Editing a nanobody against a Pseudomonas DUF4178 protein

A tryptophan at the head of a loop rich in glycine and serine was the most distinctive residue of this site, on a DUF4178 domain-containing protein from Pseudomonas. All structures and binding effects here were computed rather than measured, and may be mistaken.

Target: MNISRSEKGWPVIDRGDVPPVSGRLNGILKVQDEEAIPVTATGLYFYWIKDPPYFFLLVEDNRIEMELTLRGEELKEGEKYVIDMKNPSDVEATLLWKGSAGQSESDKVGELYVRFITPEGDFERIEGNFSFEYTEMGVGFERKVEFSCQNFSFKVPK

Starting nanobody: QVQLQESGGGLVQPGGSLRLSCAASGSISRLYRMGWYRQAPGKQREPVAISLSEDESQYAEPVKGRFTISRDNAQNKVYLQMNSLKPEDTAVYYCWLISALQPGESWGQGTQVTVSS

Computed backbone of the complex, before any changes:
Amino acid sequence: MNISRSEKGWPVIDRGDVPPVSGRLNGILKVQDEEAIPVTATGLYFYWIKDPPYFFLLVEDNRIEMELTLRGEELKEGEKYVIDMKNPSDVEATLLWKGSAGQSESDKVGELYVRFITPEGDFERIEGNFSFEYTEMGVGFERKVEFSCQNFSFKVPK
Amino acid sequence: QVQLQESGGGLVQPGGSLRLSCAASGSISRLYRMGWYRQAPGKQREPVAISLSEDESQYAEPVKGRFTISRDNAQNKVYLQMNSLKPEDTAVYYCWLISALQPGESWGQGTQVTVSS
Repeated sequence: MNISRSEKGWPVIDRGDVPPVSGRLNGILKVQDEEAIPVTATGLYFYWIKDPPYFFLLVEDNRIEMELTLRGEELKEGEKYVIDMKNPSDVEATLLWKGSAGQSESDKVGELYVRFITPEGDFERIEGNFSFEYTEMGVGFERKVEFSCQNFSFKVPK
Repeated sequence: QVQLQESGGGLVQPGGSLRLSCAASGSISRLYRMGWYRQAPGKQREPVAISLSEDESQYAEPVKGRFTISRDNAQNKVYLQMNSLKPEDTAVYYCWLISALQPGESWGQGTQVTVSS
């Protein structure tokens, strides 16, 4: 992977360079008081490096033109990581979907919980859950956005 | 990090027109948002127009009917056509982008638009 670095020192990723992984991720996207939108990943892409530690997860749901990323440092079994959409945090989330616009803010922090990292041959299975929320500030509107995933499971190369 | 390069600002009389341009370079996902924010002296930076896609855009109420945002996906450029300019449009205009493939938002350096007689 050809890697450049952001201001925080994390790799800046070309989408074509993130390898796909097998697994599943289901979630719920809730926008303000609108009916919740079930999300089913139609694409999962992940890589990580150990020195300096960095991980990148891309989740696509092509039915709603969604891209969700989580990125941060090393993932450890049994650990919880803060997702803060307003301030620097352990894990950064970026969420775009059809019709989304504007900047993210939130006074509430989210969380990524890495429940299990289990060896499976040449792979490791990563399982956990996460949620976060923010206020989307579009042009002429503000609306609360919440995303939650109660359980994900995917295999990554060792 | 995506780099943004703005152009097209300047001094114009009330009722005049300007066209702002912004080019993005670097790796961008197929889903990205580009647009324009502005900041007048002593005020908070505010959104002006955001291009969601080639066919969908959002506009702040004070500029509806006067400003038009357009987008060139092949070149990752966004334009802001500003017509019927008013003194209250005087501000520094910033190009803005968000993409899932980079942390945070990208901002241009800003281009000054001054509307005065």

That tryptophan was target W97, and the strands beside its loop carried E67, T69, R71 and L96. Nanobody numbering is sequential. Each variant was made from the best design so far, the incumbent, and compared with it.

The first edit was E105D in CDR3, where the glutamate only grazed target Q103 and S104. It was predicted to be beneficial and became the incumbent. The aspartate packed on target Q103 and hydrogen-bonded to the side chain and backbone of S104, so the shorter acid probably placed its carboxylate better.

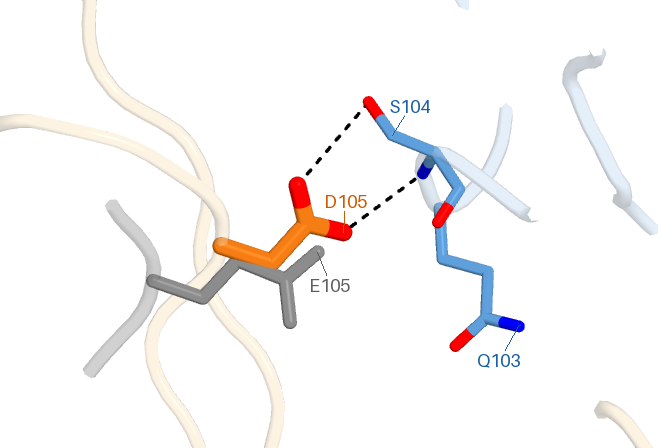
E105D near target Q103 and S104, with the old side chain gray, the new one orange and target residues blue. Dashes in these pictures mark polar contacts in a single prediction; the description keeps to bonds found in a majority of the models.

In S27D/P103N, the CDR1 serine had hydrogen-bonded to target D14, and the CDR3 proline had lain loosely by target S6, R71, E92 and T94. This variant was far less likely to bind, by the model. It had no reliable pose, so contacts could not show which edit mattered.

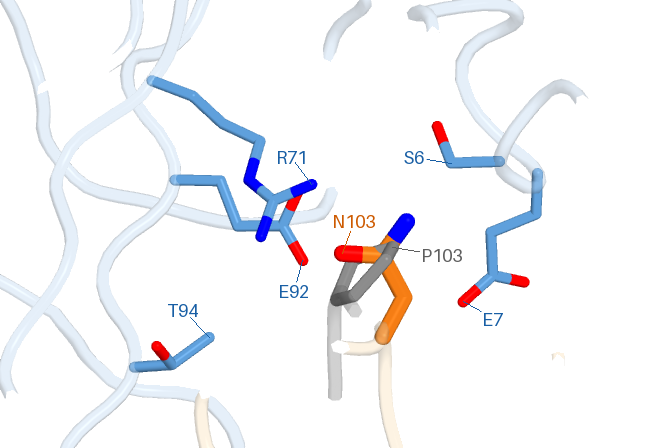
P103N with target S6, E7, R71, E92 and T94.

S27D alone altered just the hydrogen-bond partner of target D14. The edit was predicted to be neutral and was not kept. The aspartate sat near D14, acid against acid, at no apparent cost, so this edit alone did not account for the previous result.

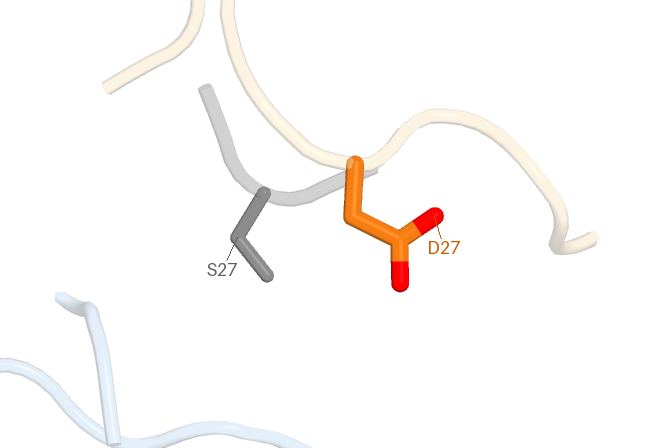
S27D, with the old binder laid onto the new pose and no target residue close enough to draw.

L31D/R33L changed CDR1, where the leucine packed on target E67 and the arginine hydrogen-bonded to the backbone of target W97, K98 and S100. The modelled interaction got weaker. Binder D31 put negative charge beside target E67, while binder L33 packed on target L96, S100 and A101 without the hydrogen bonds. Either could have been responsible.

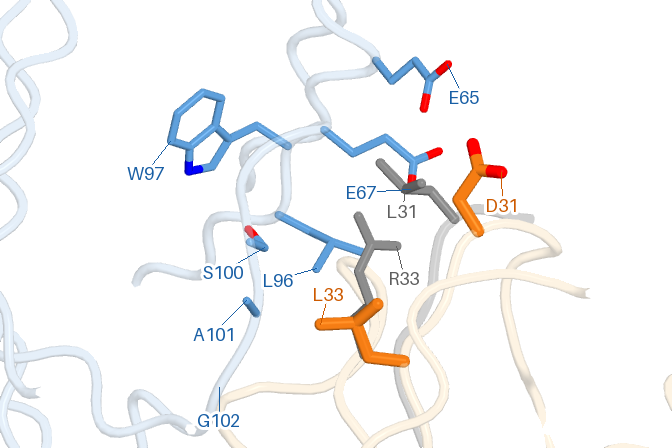
L31D/R33L with target E67, L96, W97, S100 and their neighbors.

I98N replaced a CDR3 isoleucine in faint contact with target L96 and G102. It was predicted to be deleterious. The asparagine still brushed L96, and binder D105 lost a hydrogen bond to target S104. A polar amide probably suited this greasy spot poorly.

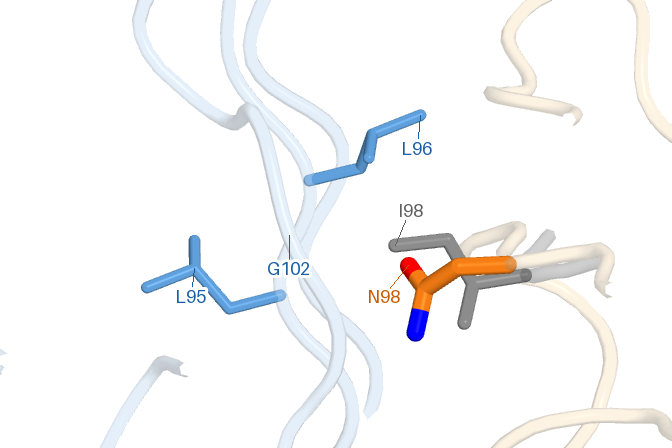
I98N with target L95, L96 and G102.

In CDR2, L52Q replaced a leucine resting on target A101. The modelled interaction became much weaker. Glutamine kept that contact and added a hydrogen bond to the backbone of target S100, so the contacts did not explain the drop. Stripping water from the amide may have cost more than the bond returned.

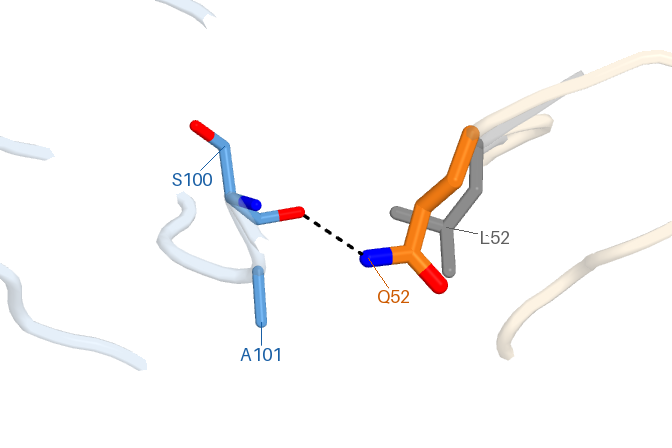
L52Q with target S100 and A101.

R30Q/A100Q paired a CDR1 arginine, close to the like-charged target R15, with a CDR3 alanine that packed on target E67 and made a backbone hydrogen bond to T69. By the model, the variant was much less likely to bind. Binder Q30 found no lasting partner, and binder Q100 packed on target E67 and L96 without the T69 bond. Hydrogen bonds from binder S29 to target E67 and from the binder L101 backbone to target R71 also went. The larger residue at 100 may have displaced CDR3, though neither edit was tested alone.

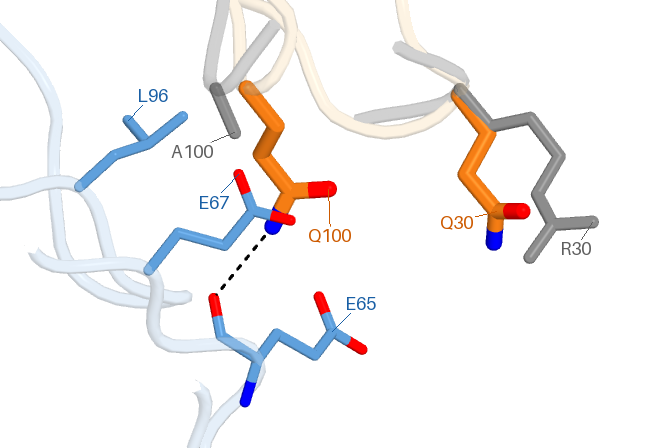
R30Q/A100Q with target E65, E67 and L96, the old binder laid onto the new pose.

R33F put a ring in place of the arginine bonded to the backbone of target W97, K98 and S100. It was predicted to be strongly deleterious, and no dependable pose emerged. Phenylalanine's side chain cannot donate hydrogen bonds, which probably left that loop unanchored.

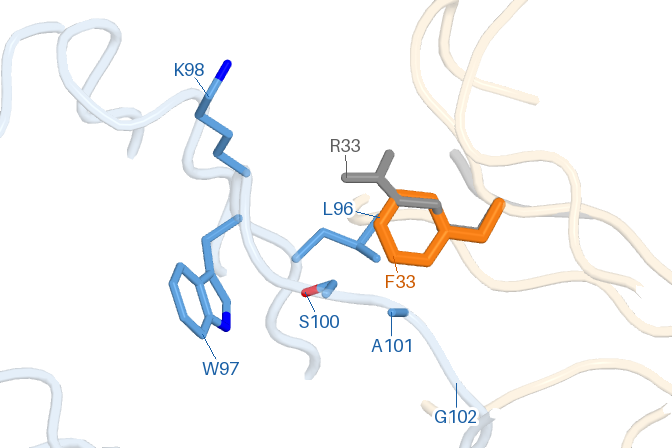
R33F with target L96, W97, K98 and S100 to G102, the variant laid onto the earlier pose.

I50P/Y59W changed CDR2, where the isoleucine packed on target V139 and the tyrosine just reached it. The modelled interaction got far weaker, with no trustworthy pose. Proline lacks a backbone NH and may have distorted the nanobody, but the bulky tryptophan could not be ruled out.

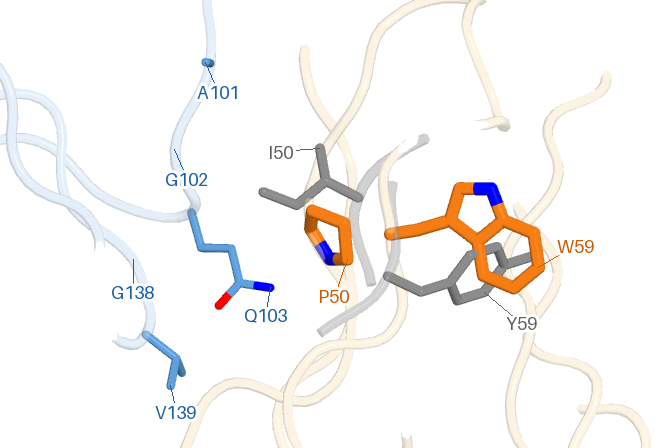
I50P/Y59W with target A101, G102, Q103, G138 and V139.

I50L swapped the same isoleucine on target V139 for its isomer. This made binding less likely, by the model. Leucine still packed on V139, so the contacts offered no explanation; isoleucine's branching near the backbone may have fitted better.

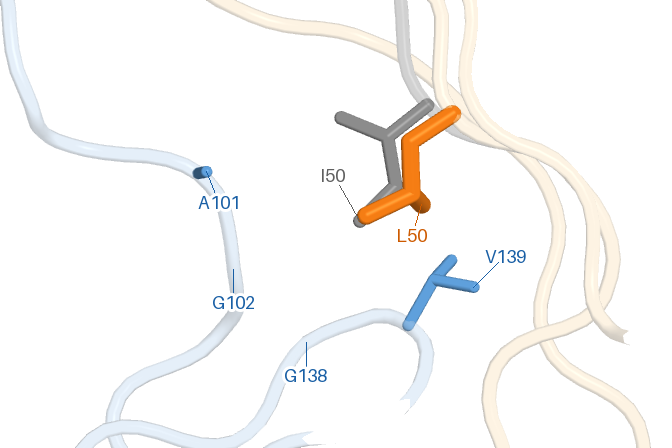
I50L with target A101, G102, G138 and V139.

R30G/P103N removed the arginine near target R15 and the proline lightly touching target S6, R71, E92 and T94. The modelled interaction got stronger, and this became the incumbent. Binder G30 barely reached target E67, while binder N103 packed on target R71. Binder S29 traded its hydrogen bond with target E67 for one with the R15 backbone, binder L31 gained a backbone bond to target E67, and binder A100 packed on target T69. Less repulsion and a more flexible CDR1 were plausible reasons, but the credit belonged to the pair.

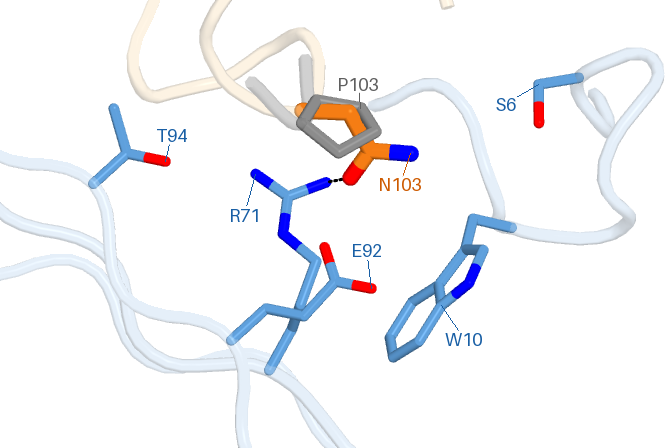
P103N with target S6, W10, R71, E92 and T94.

R33Y returned to the arginine holding the backbone of target W97, K98 and S100. The predicted effect was strongly deleterious. Tyrosine packed on target L96 and S100 but kept only the bond to W97. A hydroxyl apparently could not replace a guanidinium group, which donates in several directions.

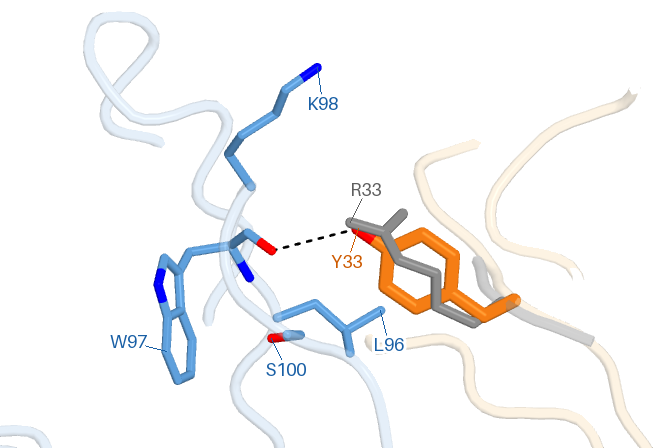
R33Y with target L96, W97, K98 and S100.

D105Y replaced the aspartate that hydrogen-bonded to target S104 and packed on target Q103 and the like-charged E105. Binding became far less likely, by the model. Tyrosine touched only target E105, and binder Y37 and P47 lost contacts with target M137 and G138. The S104 bonds seemed to matter more than relief from the nearby charge.

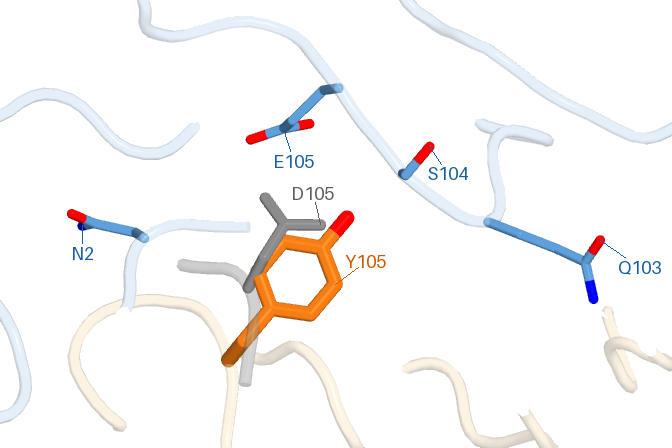
D105Y with target N2, Q103, S104 and E105.

I98L altered the isoleucine, by now packed on target L96. The edit was predicted to be beneficial and was carried forward. Leucine kept that contact, while binder L31 gained packing on target L96 and binder L101 on target F56. A better hydrophobic fit was plausible, although the same gains had appeared with D105Y and could not be the whole explanation.

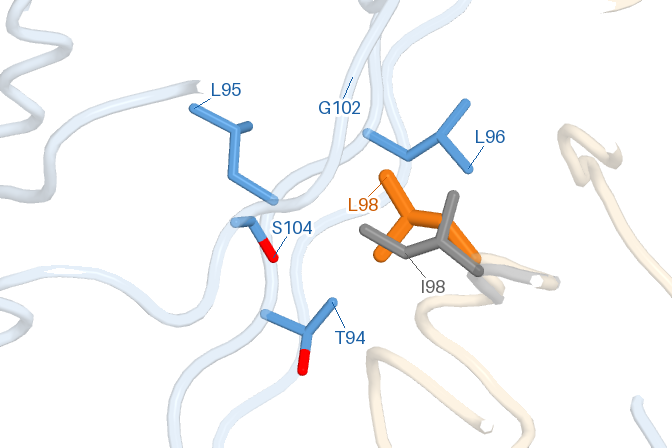
I98L with target T94, L95, L96, G102 and S104.

In S29G/N103P, the serine had hydrogen-bonded to the backbone of target R15, and the asparagine to target R71. The pair was predicted to be neutral, so the incumbent stayed. Glycine lost the R15 bond, but proline packed on target S6, W10, V12, R71 and E92, and the backbone of binder G104 bonded to target E92 and T94. Gains and losses may have cancelled.

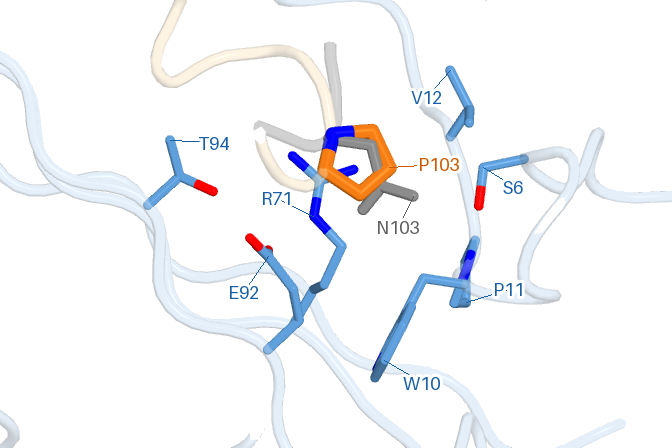
N103P with target S6, W10, V12, R71, E92 and nearby residues.

Y59H changed the tyrosine that skimmed target V139. The modelled interaction was essentially unchanged, and the edit was dropped. Histidine made equally little contact, as suited a peripheral position, though binder L101 lost its packing on target F56.

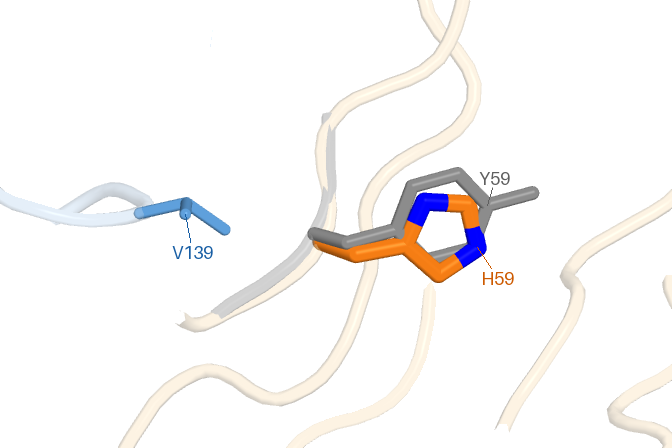
Y59H with target V139.

G104P/D105E replaced a CDR3 glycine grazing target T94 and the aspartate bonded to target S104. The modelled interaction got weaker. Proline only brushed target S6, and glutamate kept the bond to the S104 backbone but lost the one to its side chain. That agreed with the earlier preference for aspartate, though proline's rigidity may also have contributed.

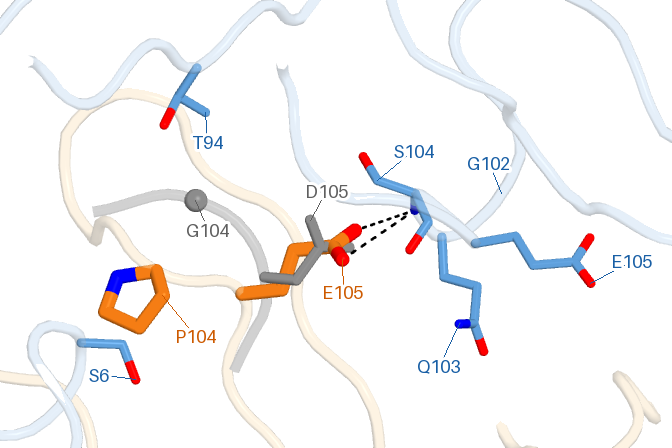
G104P/D105E with target S6, T94 and G102 to E105.

The best design overall carried R30G/I98L/P103N/E105D. It had a confidently modelled interface and was far more likely to bind than the start, by the model.

Final nanobody: QVQLQESGGGLVQPGGSLRLSCAASGSISGLYRMGWYRQAPGKQREPVAISLSEDESQYAEPVKGRFTISRDNAQNKVYLQMNSLKPEDTAVYYCWLLSALQNGDSWGQGTQVTVSS

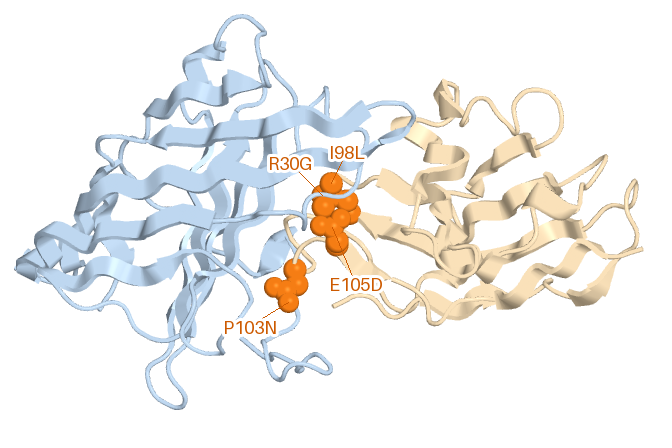
The final complex, with the target pale blue, the binder pale orange and side chains differing from the start as orange spheres.

For this target, the predictions favored a polar grip on the loop starting at W97. Binder 33 needed arginine to bond to the loop backbone, and binder 105 did best as aspartate against target S104. Around those anchors they favored closely fitted aliphatic side chains: binder L98 on target L96, binder I50 on target V139 and binder L52 on target A101. Binder A100 and L101 supplied backbone bonds to target T69 and R71. Glycine at binder 30 was favored together with asparagine at 103, while 27 and 59 each tolerated a substitution.

The predictions argued against aromatic rings at binder 33 or 105, amides at 52 or 98, and even leucine at 50. An acid at 31, proline at 50 or 104 and a larger residue at 100 were also suspect, but were seen only alongside other edits.